# Reshaping a minibinder for 7,8-dihydroneopterin aldolase

The starting design was a 68-residue minibinder modelled against 7,8-dihydroneopterin aldolase from Aquiluna. All structures were predicted, and each change in binding reflects how a model rated the variant's interface, with nothing measured.

Target sequence: MIYTINLVGLRVHAYHGVLPHETAYGQEFLIDCNYLIEAQSEDELTSTVSYAAIADLLVITATSNTYQLLETLAYQLLAAVLAHSPKITRAGITVHKPMAPIDHEFQDVSVSVSGDRGVD

Starting design: GKPPRPPYLDLKVGEVLVFEREPPDGSPPERVIIERLSERRHFRVTVIDKETGEIKEERVFYVNPNAQ

Co-folded model of the target and the binder:
Amino acid sequence: MIYTINLVGLRVHAYHGVLPHETAYGQEFLIDCNYLIEAQSEDELTSTVSYAAIADLLVITATSNTYQLLETLAYQLLAAVLAHSPKITRAGITVHKPMAPIDHEFQDVSVSVSGDRGVD
Amino acid sequence: GKPPRPPYLDLKVGEVLVFEREPPDGSPPERVIIERLSERRHFRVTVIDKETGEIKEERVFYVNPNAQ
Repeated sequence: MIYTINLVGLRVHAYHGVLPHETAYGQEFLIDCNYLIEAQSEDELTSTVSYAAIADLLVITATSNTYQLLETLAYQLLAAVLAHSPKITRAGITVHKPMAPIDHEFQDVSVSVSGDRGVD
Repeated sequence: GKPPRPPYLDLKVGEVLVFEREPPDGSPPERVIIERLSERRHFRVTVIDKETGEIKEERVFYVNPNAQ
């Protein structure tokens, strides 16, 4: 059985970006993550990958280093999720930056990236 | 514990927040000025080289009211 586990709207305060107000004060990012697991139909914790553990991993990865580009943050989050467990066969990350410093009114800016564990 | 809100979000229109930073590349210290331009949360950030007084960068940006 193949399951997709979705974690939506994980809020993280971090200092990514290039402008001085971003690096000095930070801003809230939102992280969406989906990951695919191949599991038997057994009702056991060892059959899955904990979404609480993935949430912790995403927060730690997003706050342990600071990046200039939103794309770089998204890639690092994806790499961390895929490396977390061999049970994860594919994952996708979307990072939202609603306070992106743009001289136009908008609701949100985001970057999405996805990948497979089994490519190499 | 919730992290603190960026302090420039609390400016009234026409008010400024000023701080100084030392760029990581070893460039001279900078004065950073953030001004609130509108009730709709438009801001101007101005970066000034403290040694020369020259504006290195000036940008206007918007903050969605539904963000922080």

The binder lay across two patches. Its N-terminal loop and strands, including Y8, F19, V32 and V47, covered the target's short helix at P20, H21, A24 and Y25. Its fourth strand and tail followed the target's loop from P98 to Q107, where binder Y62 made a backbone hydrogen bond with target I102 and binder R40 formed a salt bridge with target E105. Binder F61 spanned both patches.

Each set of substitutions was made on the running best, initially this design.

## 1. R21->H + V60->A + Y62->F

Binder R21 rested on target P20, binder V60 on target D103, and binder Y62 along target H104, E105 and F106. Computed binding went down, so the starting design stayed. The new histidine hydrogen-bonded to target T23, and the phenylalanine kept the backbone bond, but binder positions 62 and 64 both lost contact with target F106. That loosening may have outweighed the gain.

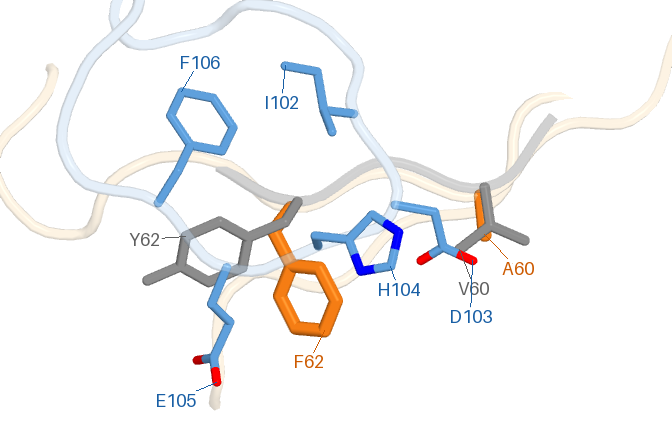
Binder Y62->F and V60->A beside target I102 to F106, with old side chains gray, new ones orange and target residues blue. Throughout, dashed lines are the polar contacts of just the one model drawn; the discussion ignores those that don't recur across predictions.

## 2. P24->R + V60->A

Binder P24 sat in a loop without a lasting target contact, while V60 touched the target's D103. The pair lowered computed binding. The arginine found no steady partner. The alanine still met target D103, but binder H42 shifted toward that aspartate and binder Y62 left target F106, suggesting that the smaller side chain let its neighbours rearrange.

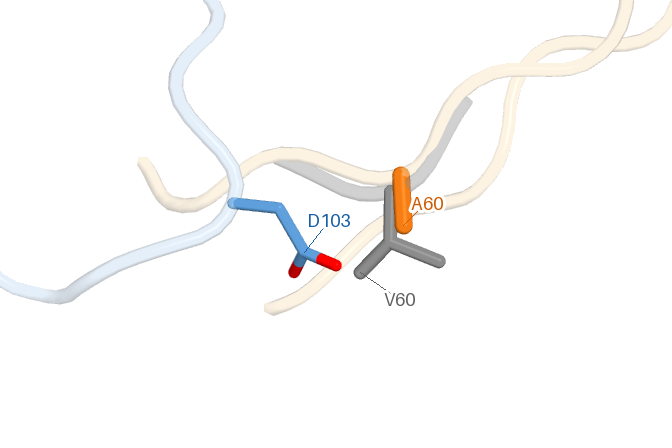
Binder V60->A next to target D103.

## 3. V45->I + V60->A

On the binder's third strand, V45 only grazed target H21; on its fourth, V60 met target D103. Again computed binding fell. The isoleucine reached target P20 and H21, yet binder H42 shifted as before and contacts with target F106 were lost. Extra packing on the helix apparently did not offset the changes along the loop.

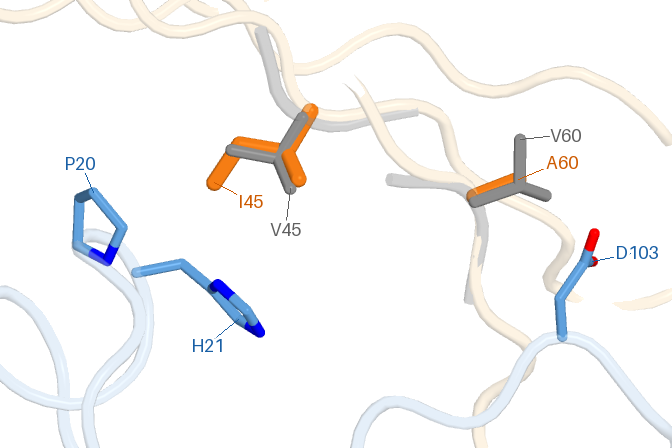
Binder V45->I and V60->A with target P20, H21 and D103.

## 4. V63->Y + N64->L

Binder V63 lay against target M99, and binder N64 hydrogen-bonded to the backbone of target F106 and Q107. Computed binding dropped sharply, and the binder could no longer be placed reliably. A leucine side chain cannot make those bonds, and tyrosine may have crowded the methionine, but their effects could not be separated.

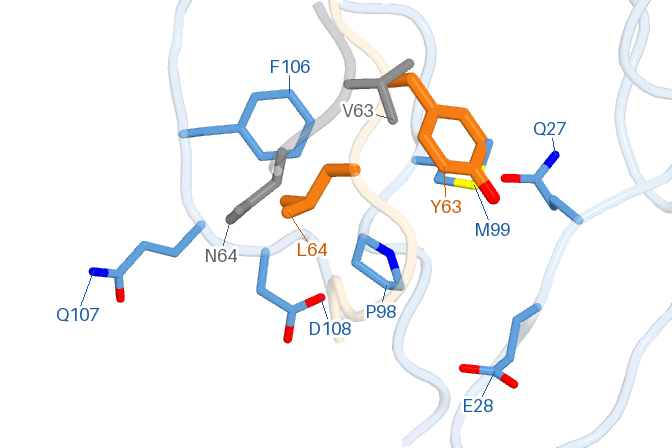
Binder V63->Y and N64->L, overlaid on the earlier pose, near target M99, F106 and Q107.

## 5. H42->R + F61->V

Binder H42 hydrogen-bonded to target E105, and the ring of binder F61 touched target H21 and P101. The result was a steep fall in computed binding. Although the arginine formed a salt bridge with target D103, the valine reached only target P101. Losing the ring that linked helix and loop is a plausible cause.

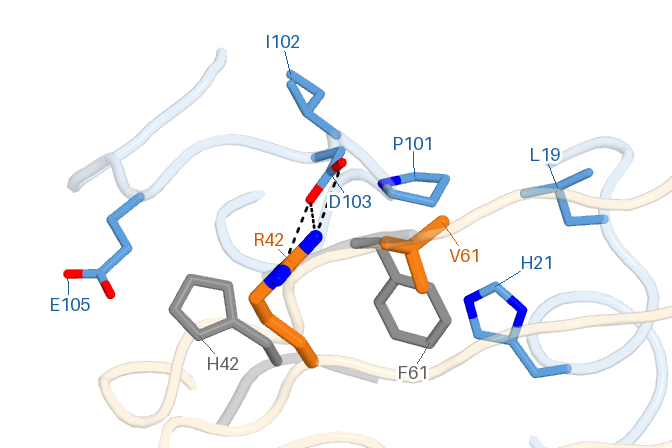
Binder F61->V and H42->R among target H21, P101, D103 and E105.

## 6. R21->H + F61->W

Binder R21 leaned on target P20, while binder F61 bridged target H21 and P101. Computed binding declined. The histidine bonded to target T23, and the tryptophan kept the bridge and added target I102; only binder Q68's contact with target M99 disappeared. These contacts do not readily explain the decline.

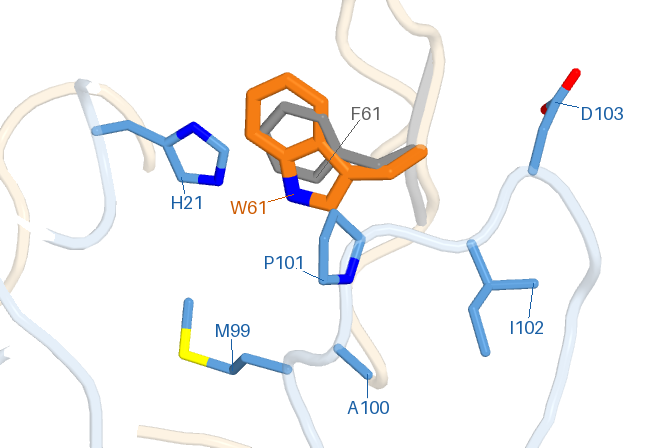
Binder F61->W near target H21, P101 and I102.

## 7. K2->E + Y8->A + R21->Q

In the binder, K2 had no regular partner, Y8 covered target H21 and Y25, and R21 met target P20. With these replaced, computed binding went far down and no dependable pose emerged. Stripping an aromatic ring from the helix contact seems the likeliest cause, though the other substitutions may have contributed.

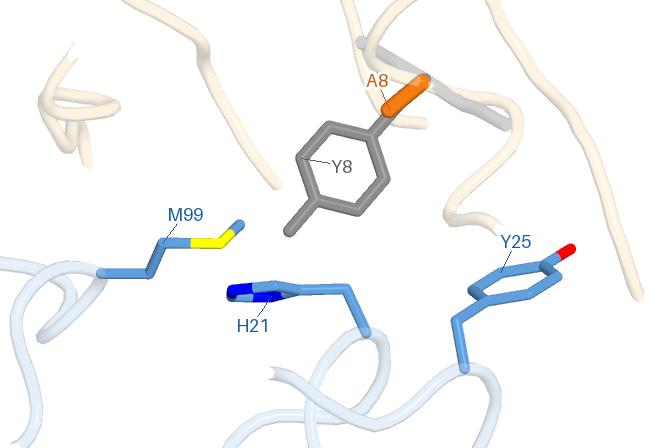
Binder Y8->A with target H21, Y25 and M99.

## 8. F19->E + R59->L + V63->I

Binder F19 sat across target P20, A24 and Y25, while binder R59 and V63 touched target L19 and M99, respectively. Computed binding fell heavily. The glutamate retained only target Y25, and binder R21 and V32 came off target P20. The leucine made glancing contacts, and the isoleucine stayed on the methionine. A carboxylate was probably a poor replacement for a ring on this largely nonpolar surface.

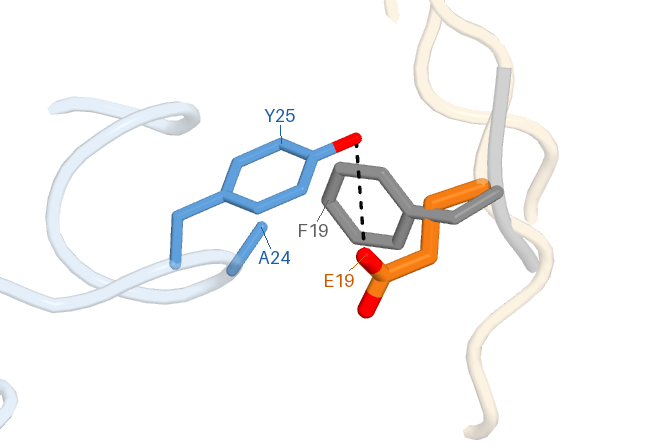
Binder F19->E beside target A24 and Y25, with the old binder laid onto the new pose.

## 9. F19->N + R59->W

Binder F19 covered the target's helix, and binder R59 met target L19 just before it. This design also sent computed binding far down, leaving its placement uncertain. A second polar replacement pointed to a need for the phenyl ring at position 19, although the bulky tryptophan could have interfered too.

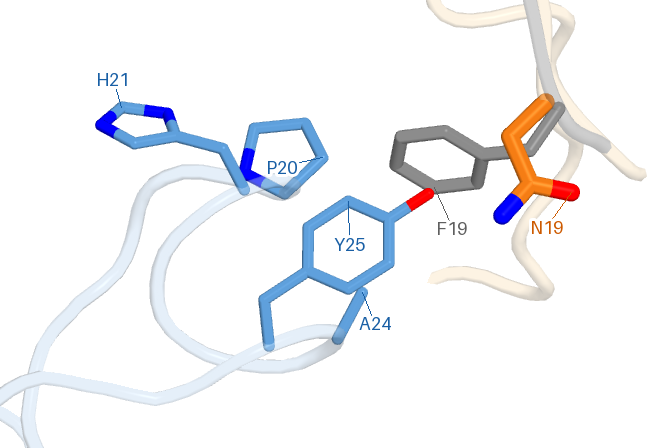
Binder F19->N, overlaid on the earlier pose, with target P20, H21, A24 and Y25.

## 10. R21->H + N64->P

Binder R21 touched target P20, and binder N64, just past the fourth strand, bonded to the backbone of target F106 and Q107. Computed binding went up, and this became the running best. The proline nestled against target P98, F106 and Q107, while the histidine kept target P20 and bonded to T23. Proline may have stiffened the tail in a suitable shape. The histidine had already appeared in losing designs, which points toward the proline without isolating it.

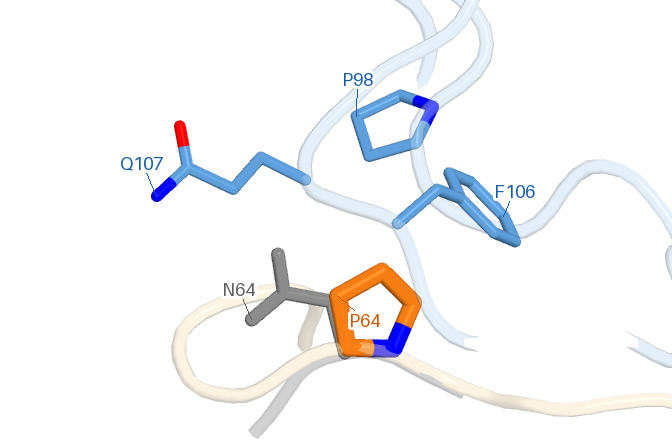
Binder N64->P against target P98, F106 and Q107.

## 11. Y62->F + P64->S

Binder Y62 ran along target H104 to F106, and the newly installed P64 touched target P98, F106 and Q107. Replacing them brought computed binding down. The phenylalanine preserved the tyrosine's contacts, and the serine added hydrogen bonds to the target's backbone. The contacts alone do not explain the loss; proline's rigidity perhaps mattered more than those bonds.

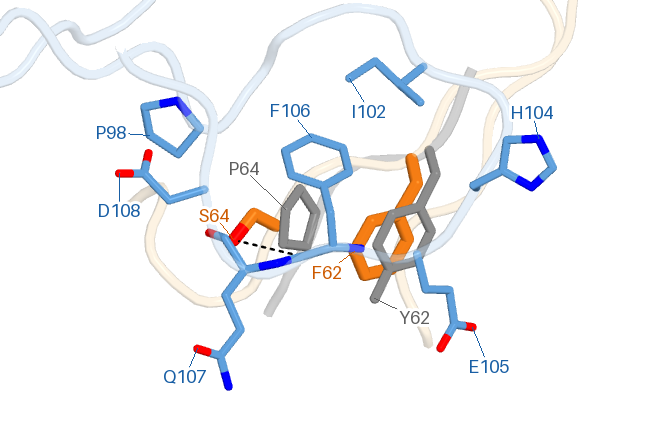
Binder Y62->F and P64->S along target P98, I102 and H104 to Q107.

## 12. P24->R + V47->I + V60->A

Binder P24 still lacked a stable partner, while binder V47 met target P20 and binder V60 met target D103. Computed binding rose, and all three substitutions were carried forward. This time the arginine reached target T23 and T66. The isoleucine stayed on target P20, and the alanine only brushed the target's loop. Since P24->R + V60->A had lost ground on the starting design, the larger isoleucine or the substitutions from design 10 presumably changed how that pair fitted.

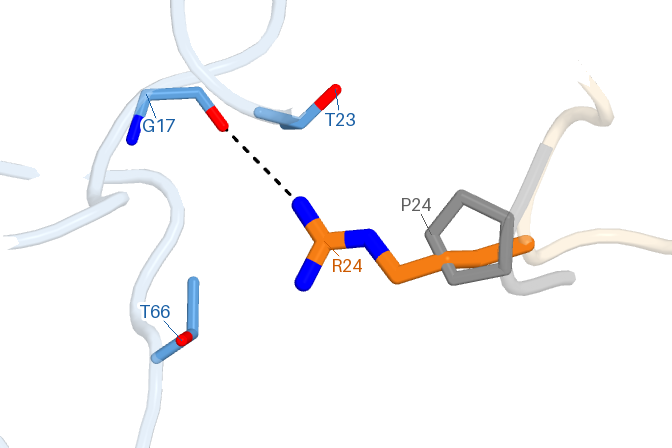
Binder P24->R near target G17, T23 and T66.

## 13. E35->K + Y62->F

Binder E35 made no persistent contact, whereas binder Y62 bonded to target I102 and lay along D103 to E105. Computed binding was essentially unchanged, and the running best stood. The lysine remained unengaged and the phenylalanine kept the same contacts, suggesting that the tyrosine hydroxyl contributed little here.

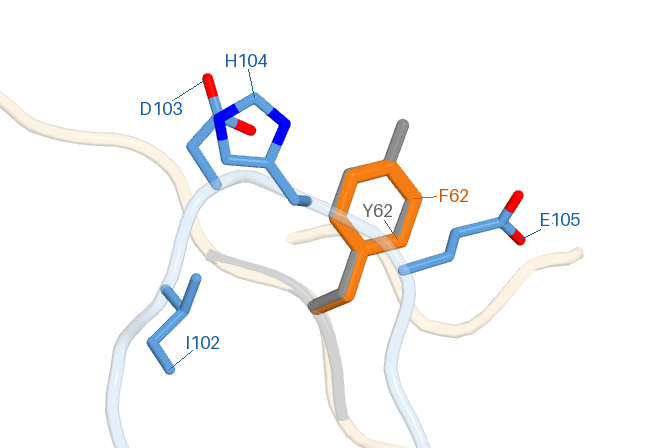
Binder Y62->F alongside target I102 to E105.

## 14. L17->K + F19->V + E57->Q

Binder L17 touched target Y25, binder F19 spread over target P20, H21, A24 and Y25, and binder E57 skimmed target L19. Computed binding moved down. The lysine and glutamine kept their predecessors' contacts, but the valine reached only target Y25. Being nonpolar was apparently insufficient at position 19 without the breadth of a ring.

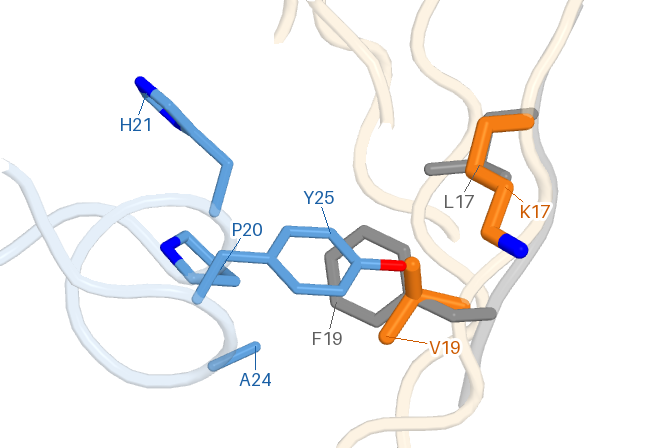
Binder F19->V and L17->K facing target P20, H21, A24 and Y25.

## 15. P4->E + P7->M + H21->I

Binder P4 touched target H13 and bonded to it through its backbone, and binder P7 rested on target Y25. The binder's H21 met target P20 and T23. A large drop in computed binding followed, with no trustworthy pose. Removing both prolines may have loosened the N-terminal loop, though the histidine's loss could also have mattered.

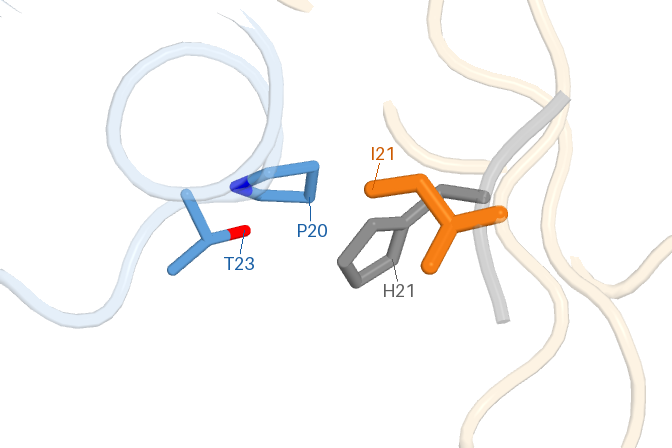
Binder H21->I, overlaid on the earlier pose, by target P20 and T23.

## 16. Y8->F + V32->T

Binder Y8 contacted target H21, Y25 and M99, and binder V32 sat against target P20. Computed binding held about level, and neither substitution was kept. Both new side chains preserved those contacts, although binder H21 lost its bond to target T23. Position 8 seemed not to need its hydroxyl, and threonine probably passed because it resembles valine in shape.

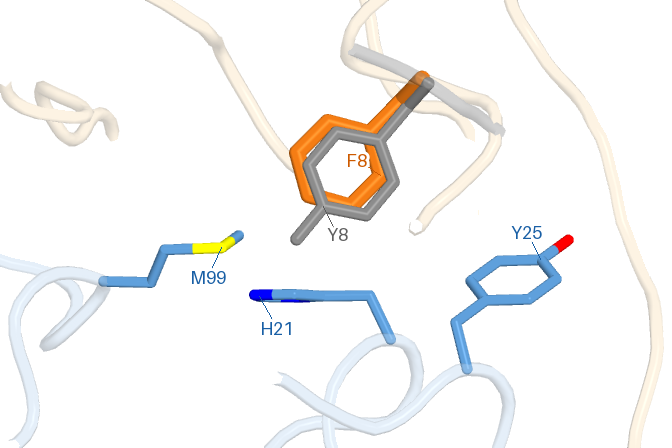
Binder Y8->F among target H21, Y25 and M99.

## 17. V32->D + Q68->D

Binder V32 touched target P20, and the terminal Q68 made a backbone hydrogen bond with target E28. The aspartates drove computed binding sharply down. Binder D32 remained against the proline, D68 disengaged, and binder P4 let go of target H13. Burying a charge on the proline and bringing another near target E28 could each have been costly.

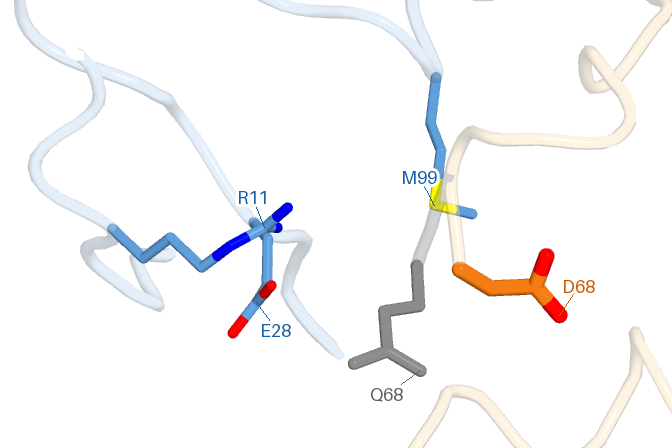
Binder Q68->D near target R11, E28 and M99.

## 18. Y8->L + E30->D + R59->K

Binder Y8 touched target H21, Y25 and M99, binder E30 grazed target P20, and binder R59 lay on target L19. There was little change in computed binding, so the running best remained. The leucine kept target H21 and M99, the aspartate had no steady contact, and the lysine scarcely reached target L19. A sizeable nonpolar side chain appeared sufficient at position 8.

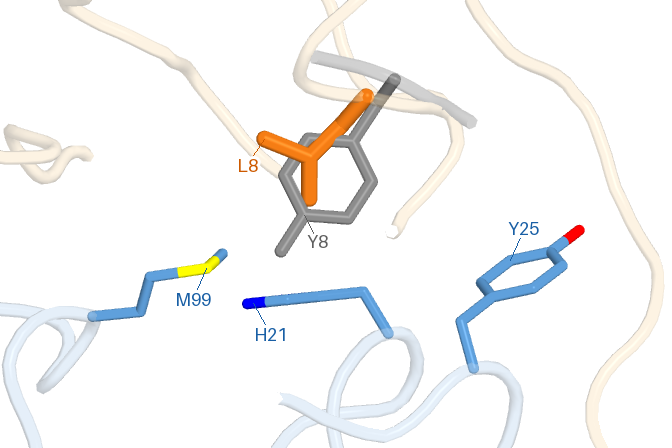
Binder Y8->L with target H21, Y25 and M99.

## 19. I34->L + R59->L

Binder I34 rested against target H21, and binder R59 against target L19. Together the substitutions raised computed binding, and both were kept. Each leucine retained its predecessor's partner, while binder H21 lost its bond to target T23. With no new contact to explain the gain, a better nonpolar fit is only a guess. The result also suggested that R59->L was not the main problem in design 8.

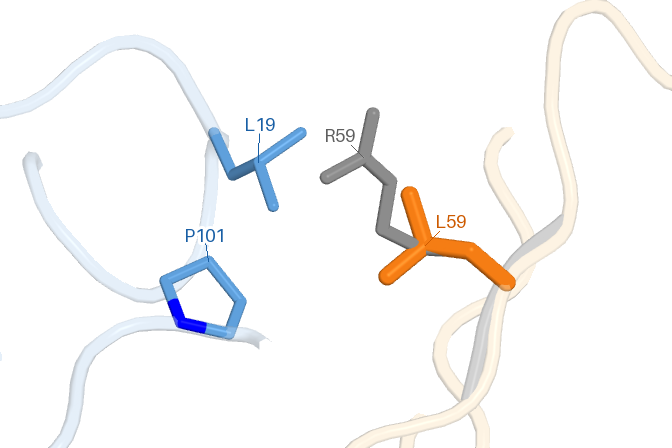
Binder R59->L beside target L19 and P101.

## The final design and what the target wants

Design 19 was the overall best, carrying R21->H + P24->R + I34->L + V47->I + R59->L + V60->A + N64->P. Its computed binding was far above that of the start, and its interface was predicted with confidence.

Final design: GKPPRPPYLDLKVGEVLVFEHEPRDGSPPERVILERLSERRHFRVTIIDKETGEIKEELAFYVPPNAQ

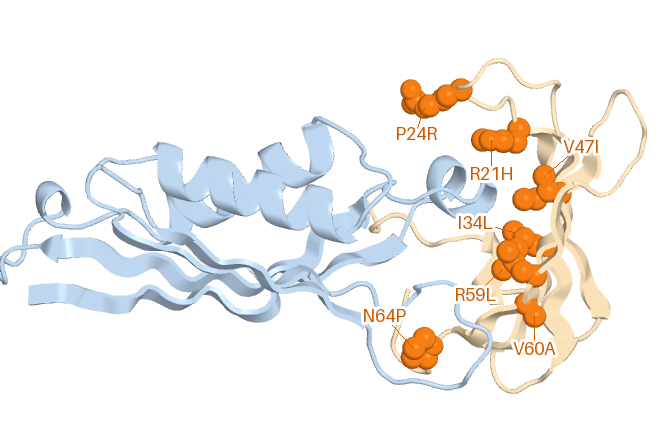
The final complex, with the target pale blue, the binder pale orange and side chains that differ from the start as orange spheres.

Over the target's L19 to Y25, the predictions favor broad nonpolar cover. Binder F19 appeared central, since every design replacing it lost ground. Around it they favor leucines at binder positions 34 and 59, isoleucine at 47, and valine or threonine at 32. Binder position 8 accepted tyrosine, phenylalanine or leucine. Histidine at 21 and arginine at 24 suited the rim only in certain combinations.

Along the target's P98 to Q107 loop, they favor binder F61 as the bridge to the helix, with tyrosine or phenylalanine at 62 holding the backbone bond to target I102. Beyond these, the preferred design kept valine at 63 against target M99 and proline at 64, and retained binder R40's salt bridge to target E105.

The predictions argue against small or polar residues at binder position 19, alanine at 8, valine or tryptophan at 61, tyrosine at 63 with leucine at 64, aspartates at 32 and 68, and removal of the prolines at 4 and 7. Because substitutions came in groups, these preferences remain inferences. Overall, the predictions favor preserved nonpolar packing and loop shape over simply adding hydrogen bonds or salt bridges.